Designing a minibinder against EngB

The target is the probable GTP-binding protein EngB from Bacteroidota.

Target sequence: MEINSGTYLASYVREEQCPQGEIPEIAFIGRSNVGKSSLINMLCGMKDLAKTSKQPGKTQKLNYFVINESWHLVDLPGYGYAKISQKTREEWSKMIRYYLRHRKQLYTAFVLIDARHTLQKIDEEFVNWCGAEGIPIAIIYTKADKTKEKELEYNIRKIEEKFLKTWEELPRRFITSSISNMGREEILAYIDEVINKKPQTP

The starting binder, 73 residues long: MSIEEFWRRRGGSGAVDFALLRVYLKRFEDAKTKEEKRKIIEEQLSYFDPETLDFILSLFGAKSIEELLESVR

Predicted structure:
Amino acid sequence: MEINSGTYLASYVREEQCPQGEIPEIAFIGRSNVGKSSLINMLCGMKDLAKTSKQPGKTQKLNYFVINESWHLVDLPGYGYAKISQKTREEWSKMIRYYLRHRKQLYTAFVLIDARHTLQKIDEEFVNWCGAEGIPIAIIYTKADKTKEKELEYNIRKIEEKFLKTWEELPRRFITSSISNMGREEILAYIDEVINKKPQTP
Amino acid sequence: MSIEEFWRRRGGSGAVDFALLRVYLKRFEDAKTKEEKRKIIEEQLSYFDPETLDFILSLFGAKSIEELLESVR
Repeated sequence: MEINSGTYLASYVREEQCPQGEIPEIAFIGRSNVGKSSLINMLCGMKDLAKTSKQPGKTQKLNYFVINESWHLVDLPGYGYAKISQKTREEWSKMIRYYLRHRKQLYTAFVLIDARHTLQKIDEEFVNWCGAEGIPIAIIYTKADKTKEKELEYNIRKIEEKFLKTWEELPRRFITSSISNMGREEILAYIDEVINKKPQTP
Repeated sequence: MSIEEFWRRRGGSGAVDFALLRVYLKRFEDAKTKEEKRKIIEEQLSYFDPETLDFILSLFGAKSIEELLESVR
């Protein structure tokens, strides 16, 4: 898929406010500082389309972008931000889970996981929750350029061993670096396949 | 089996079809008339691989696309 345009549409605080109709949505979520904004900008070939939020106390929102005038990229709030109250974290989690469960236009949610480290419990719990709830996810391993190839392969293998305790077959997965554009074309091809799938041949 | 179990079994191999299945089922549930439901079946079931198609048919208790179409005439 070529990206010919990408523009900010709006931000919403609840699923019920999001655009009505049948325009396909592709969502992105992960822990704070996983590199989500950099990945979105790399995918769209744009410098500042998605912005890194470092403003504590701001209301977390569903950020919508129109891509190629034909589909929506949805930048979901990150999970696991430690510097907010437990009550705020719970409200936020309810909003995210409601979107993922009820959003009719959601074709895929990409879950970003930092490949430099061992699997965090909150990432494991979130991915397994998606499996239990039938949320169509794919996994993006971010920051692959920050780790030597052997260490990266080892880290990903250890992460996926934990997922295979629950999943019979893992979701689709991608290895990415926003610095080198690693994984960009594979992710865009997957989005194209999901949104524009052709009829099956016998 | 449930849709969630089907998802966890198919994983990456069925990821594209599972995304479409979820969208398909939500559209089908929202359809107001039998004609709308039949149109969804005719337009979209050809997009699924054989394993996913068999799963859809089993959810509706049908043995074929034709039998499914008859159930919503």

The site on EngB includes the stretch from Gly131 to Ile137, an acidic loop following Trp167, the region from Leu100 to Tyr107, and the last helix with its lysine-bearing tail. All structures and binding effects described here are computed, and none has been measured.

1. Problem: The first mutant has tyrosine in place of Glu4, aspartate in place of Gly11 and tyrosine in place of Val16. Glu4 rests on target Ala132 and Glu133, Gly11 grazes the acidic loop, and Val16 nestles among target Tyr190, Glu193, Val194 and Lys197. How does it bind compared with the start? Solution: Far more weakly, the prediction says, and no reliable pose emerges. Crowding at position 16 or repulsion between aspartate and the acidic loop could be responsible, but neither is tested alone.

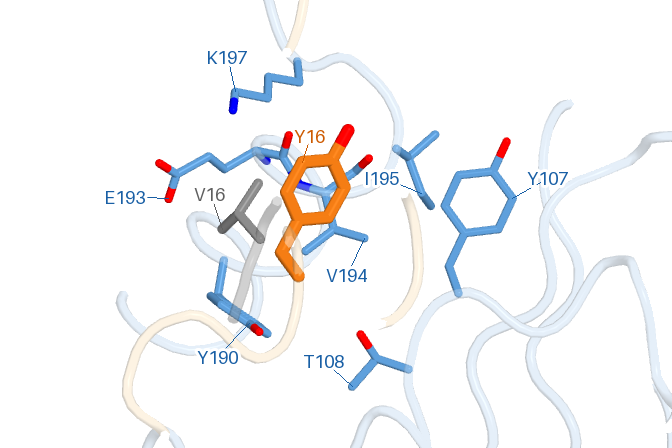
Tyrosine in place of Val16, overlaid on the earlier pose near target Tyr190 and Val194, with the old side chain gray, the new one orange and target residues blue. The close-ups each come from a single predicted structure, whose polar contacts are dashed; a bond that most other predictions lack is treated as absent in the text.

2. Problem: The binder's Asp17 forms a salt bridge with target Lys197. What comes of asparagine in place of Asp17? Solution: Severely impaired predicted binding, with no trustworthy placement of the binder. Asparagine is similar in size but neutral, so the negative charge probably matters.

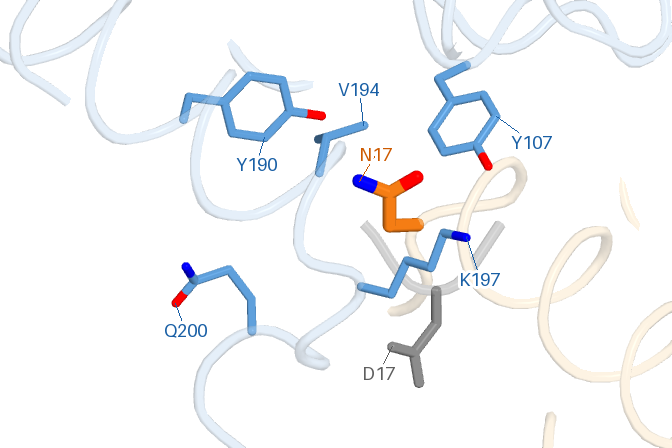
Asparagine in place of Asp17, near target Val194 and Lys197.

3. Problem: The binder's Arg9 lies against target Glu168 in a salt bridge. With lysine in place of Arg9, is binding tightened or loosened? Solution: Tightened, by the look of the prediction, and Lys9 is kept. Lysine retains the charge but only brushes target Glu168 and Glu169, so the contacts do not explain the gain.

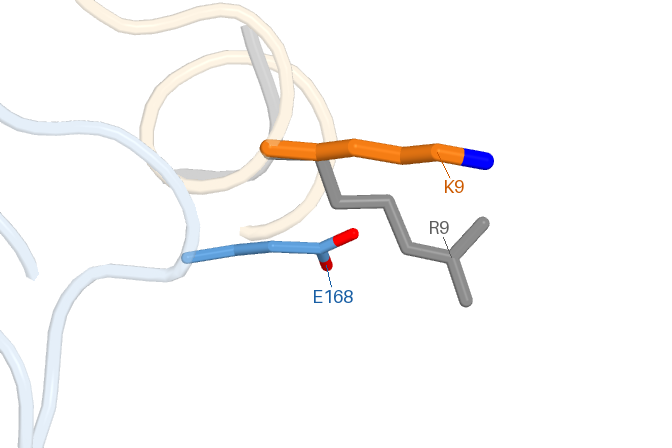
Lysine in place of Arg9, beside target Glu168.

4. Problem: How does serine in place of Glu4, which leans on target Ala132 and Glu133, look for binding? Solution: Promising: predicted binding improves, and Ser4 is carried forward. Serine sits against target Ala132 and hydrogen-bonds to its backbone. That bond may help, as may removing a negative charge beside target Glu133.

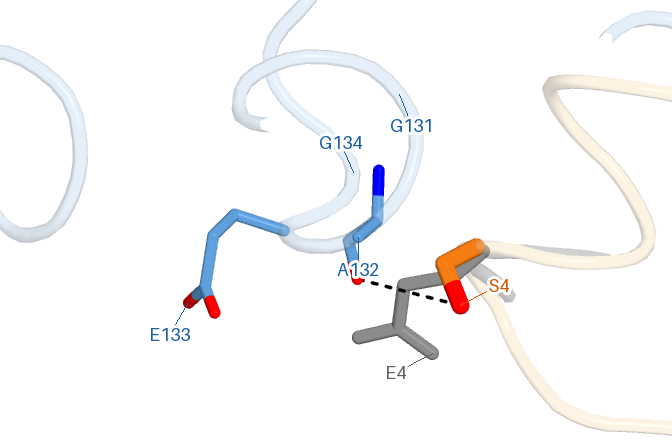
Serine in place of Glu4, beside target Ala132 and Glu133.

5. Problem: The binder's Trp7 covers target Gly134 through Ile137, Trp167 and Pro171, and hydrogen-bonds to the Ile135 backbone. Would threonine in place of Trp7 strengthen the grip? Solution: No, it greatly weakens the modelled grip. Threonine reaches only target Gly134 and Trp167, and the binder's Phe18 loses its packing too. The broad indole ring, with its hydrogen-bond donor, seems to anchor this patch.

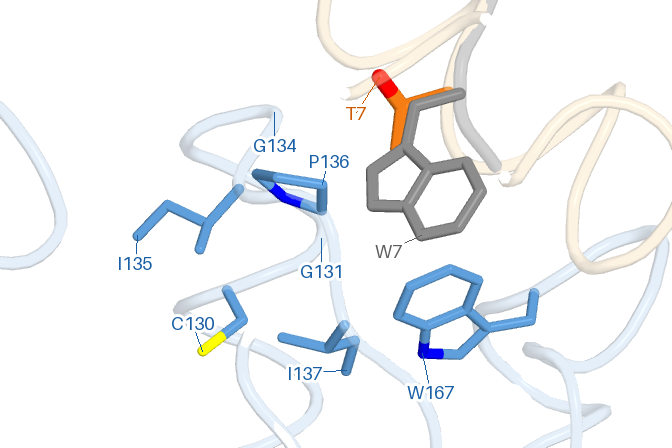
Threonine in place of Trp7, near target Ile135, Pro136 and Trp167.

6. Problem: This mutant has glycine in place of Ala15, methionine in place of Ala19 and serine in place of Arg22. The alanines touch target Tyr190 and Tyr107 respectively, while Arg22 meets target Pro136 and bonds to the backbone of Leu100 and Arg101. How does it compare with the best design so far? Solution: It is predicted to bind much more weakly, without a dependable pose. Lost arginine bonds, a glycine-loosened helix or crowding by methionine could each contribute.

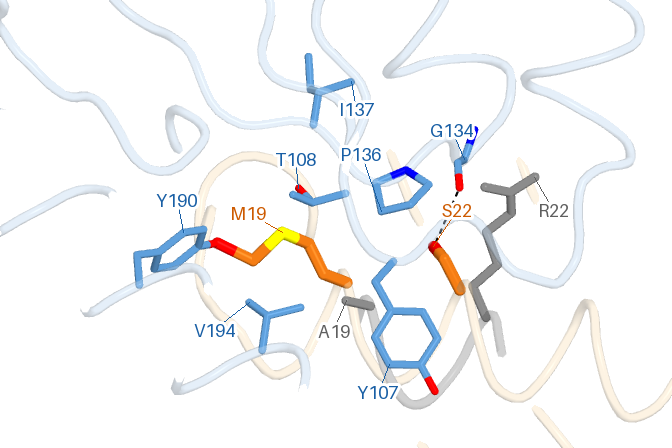
Serine in place of Arg22 and methionine in place of Ala19, near target Tyr107 and Pro136.

7. Problem: The binder's Ser4 bonds to target Ala132, its Ala15 touches target Tyr190, and its Arg27 now pairs with target Glu22. What follows from alanine in place of Ser4, isoleucine in place of Ala15 and glutamate in place of Arg27? Solution: Heavily impaired binding in the prediction, and an uncertain pose. Charge reversal at 27 and bulk at 15 are plausible causes, inseparable here from losing the serine hydroxyl.

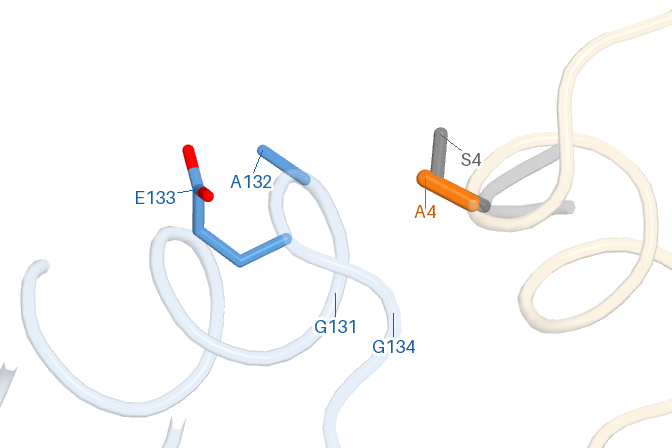
Alanine in place of Ser4, beside target Ala132 and Glu133.

8. Problem: With tyrosine in place of Leu20, which contacts target Tyr107 and Lys197, does binding tighten or loosen? Solution: Seemingly neither, as computed, so Leu20 stays. Tyrosine keeps those contacts and adds hydrogen bonds to the target backbone at Ile195 and Lys197. These may merely repay the cost of taking its hydroxyl out of water.

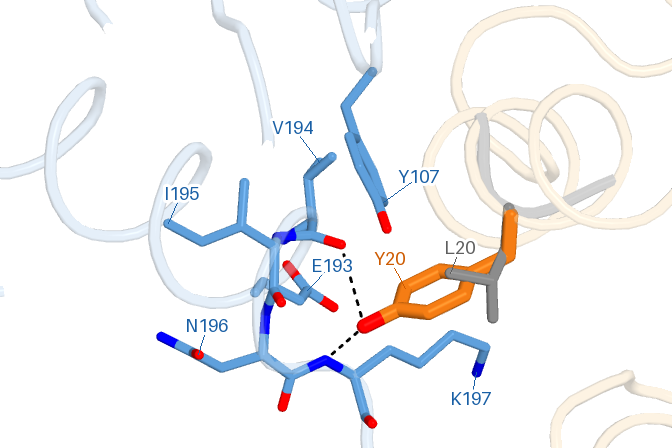
Tyrosine in place of Leu20, near target Tyr107, Ile195 and Lys197.

9. Problem: The binder's Phe18 lies on target Gly134 and Pro136, its Leu20 on target Tyr107 and Lys197, and its Tyr47 along target Lys197 to Pro199. How do leucine in place of Phe18, phenylalanine in place of Leu20 and isoleucine in place of Tyr47 look? Solution: Poor; predicted binding deteriorates sharply. Leu18 makes no lasting contact, whereas Phe20 and Ile47 keep most of the old ones. Losing the ring at 18 is the likeliest cause, though it is not isolated.

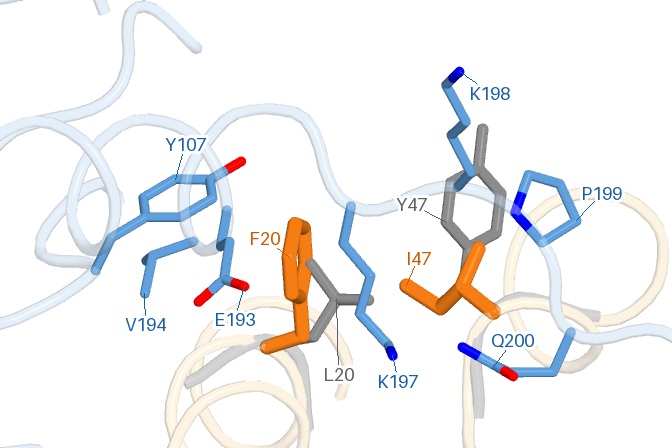
Isoleucine in place of Tyr47 and phenylalanine in place of Leu20, near target Tyr107, Lys197 and Pro199.

10. Problem: The binder's Lys26 bonds to the backbone of target Arg101 and lies against target Lys104. Would phenylalanine in place of Lys26 strengthen the grip? Solution: Yes, it strengthens predicted binding, and Phe26 joins the best design so far. The ring gives up the hydrogen bond but rests on target His102 and Lys104. It probably adds packing while removing a positive charge from an already basic patch.

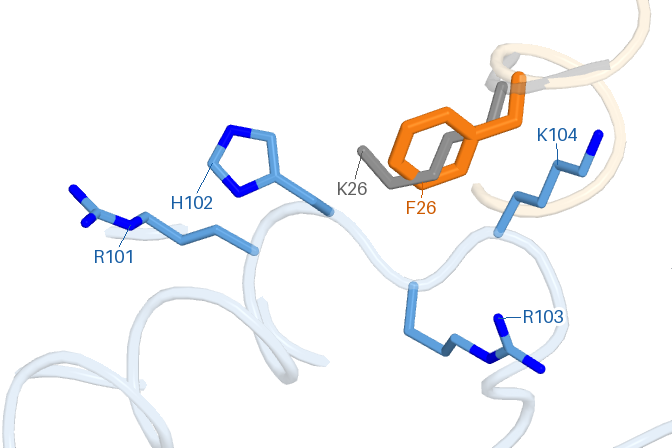
Phenylalanine in place of Lys26, beside target His102 and Lys104.

11. Problem: The binder's Tyr47 runs along target Lys197, Lys198 and Pro199. How does a mutant with leucine in place of Tyr47 bind? Solution: About as well as the best design so far, by prediction, and it is not adopted. Leucine still touches target Pro199, and its backbone still bonds to target Lys197, suggesting the ring is dispensable.

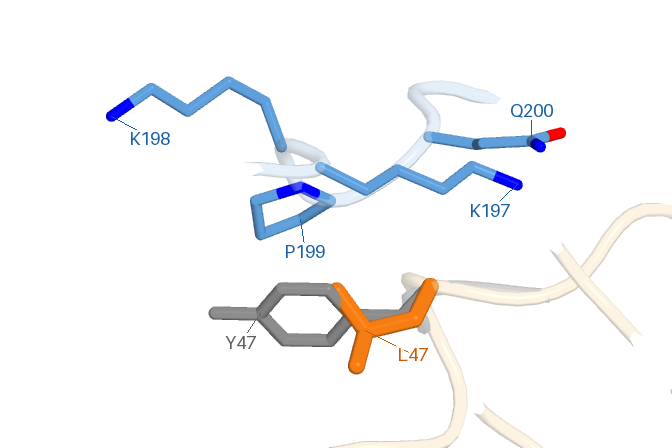
Leucine in place of Tyr47, beside target Lys197 to Gln200.

12. Problem: What is the effect of leucine in place of Phe26, whose ring meets target His102 and Lys104? Solution: Impaired binding, as modelled, so Phe26 stays. Leucine touches only target Lys104. Being uncharged and greasy appears insufficient here, and a larger, flat ring may fit better.

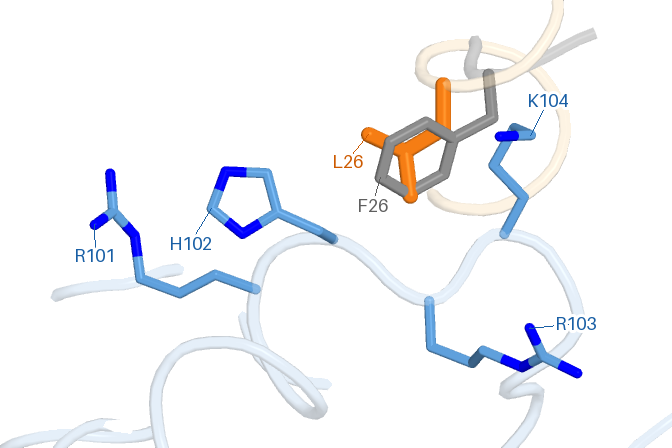
Leucine in place of Phe26, beside target His102 and Lys104.

13. Problem: With alanine in place of Arg10, which only skims target Glu169, is binding tightened or loosened? Solution: Loosened, going by the prediction. Alanine is just as peripheral, but contacts shift elsewhere, with the binder's Trp7 losing its packing against target Ile135 and Pro136. The effect may be indirect, or reflect weaker long-range attraction to the acidic loop.

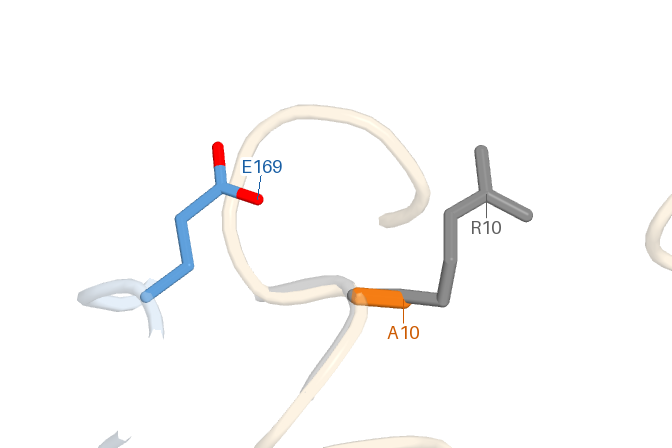
Alanine in place of Arg10, near target Glu169.

14. Problem: The binder's Ser4 bonds to target Ala132, its Tyr24 has no persistent target contact, and its Tyr47 lines the target's tail. How do glutamine in place of Ser4, phenylalanine in place of Tyr24 and leucine in place of Tyr47 look? Solution: Unremarkable, with predicted binding essentially unchanged, and none is kept. Gln4 touches target Ala132 and Glu133 without the hydrogen bond, Phe24 stays out of contact, and Leu47 remains on the tail. Unless effects cancel, shedding the charge at position 4 may matter more than serine's bond.

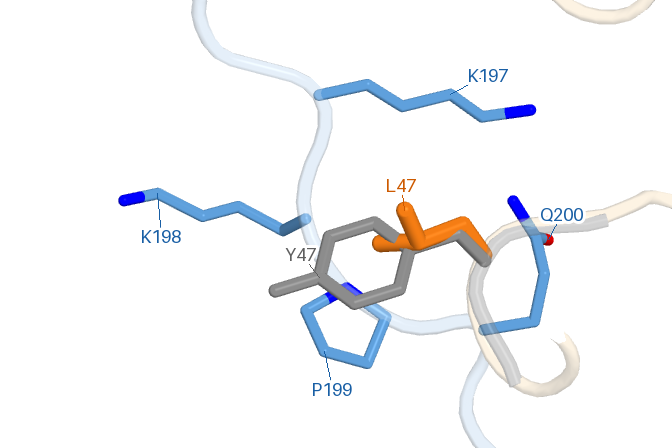
Leucine in place of Tyr47, near target Lys198, Pro199 and Gln200.

15. Problem: The binder's Gln44 has no stable target contact, its Ser46 bonds backbone to backbone with target Gln200, and its Tyr47 lines the tail. Would methionine in place of Gln44, tyrosine in place of Ser46 and leucine in place of Tyr47 strengthen the grip? Solution: Yes, computed binding strengthens, and all three are kept. Tyr46 retains the backbone bond and adds packing against target Pro199 and Gln200, Leu47 preserves the old contacts, and Met44 stays clear. Aromatic rings pair well with proline, so Tyr46 may contribute, but no mutant isolates it. The gain comes although the binder's Phe26 loses touch with target His102.

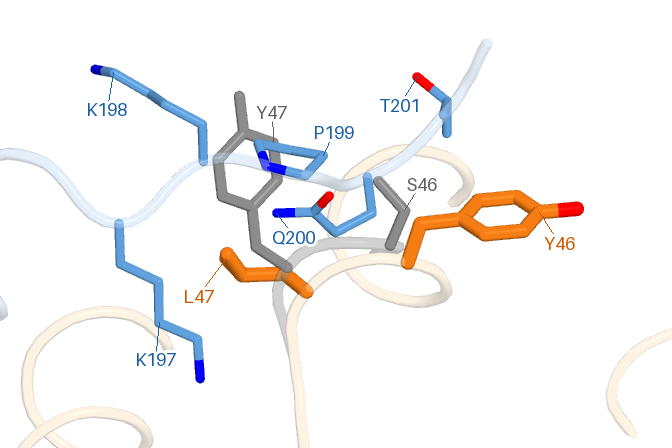
Leucine in place of Tyr47 and tyrosine in place of Ser46, beside target Lys197 to Thr201.

16. Problem: The binder's Arg8 touches target Gly131 and Trp167 and pairs with the acidic loop's backbone. Its Phe18 and Arg22 both meet target Pro136, and Arg22 bonds to the target backbone at Leu100, Arg101, Arg103 and Leu106. How does a mutant with histidine in place of Arg8, threonine in place of Phe18 and methionine in place of Arg22 bind? Solution: Far more weakly than the best design so far, by prediction, with no convincing pose. Methionine cannot reproduce arginine's hydrogen bonds and threonine lacks the ring, but any of the three mutations could be responsible.

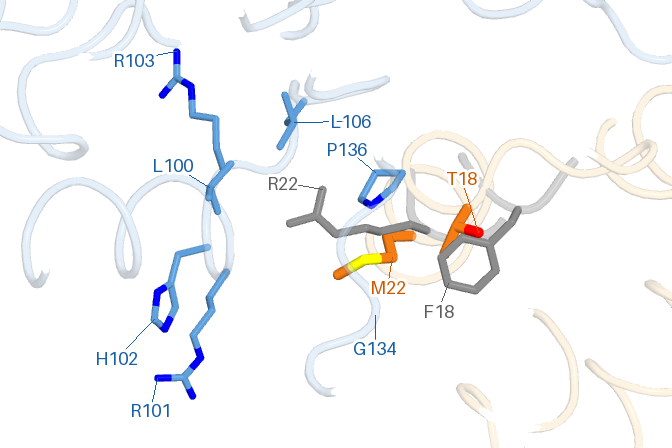
Methionine in place of Arg22 and threonine in place of Phe18, overlaid on the earlier pose near target Leu100, Arg101 and Pro136.

The best design overall is mutant 15, which carries Ser4, Lys9, Phe26, Met44, Tyr46 and Leu47. It has a confidently modelled interface and is predicted to bind far better than the start.

Final sequence: MSISEFWRKRGGSGAVDFALLRVYLFRFEDAKTKEEKRKIIEEMLYLFDPETLDFILSLFGAKSIEELLESVR

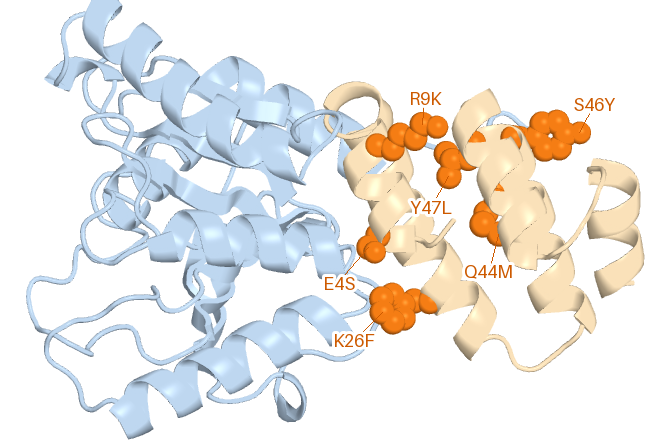
The final complex, with the target pale blue, the binder pale orange and side chains that differ from the start as orange spheres.

So what does EngB want from a binder? The predictions most clearly favor tryptophan at position 7, spread over the target's Gly134 to Ile137 patch, and a negative charge at 17, facing target Lys197. Mutants with several changes also suggest, less conclusively, keeping the binder's Phe18 and Arg22, with compact side chains at 15, 16 and 19.

Around that core, the predictions favor a neutral polar residue such as serine at 4, lysine at 9, arginine at 10 and an aromatic ring at 26. Along the target's tail they favor Tyr46 and Leu47, introduced together with Met44, while position 20 accepts leucine or tyrosine. They argue against shrinking the binder's Trp7 or Phe26, neutralizing its Asp17, and trimming its Arg10 merely because it makes little contact.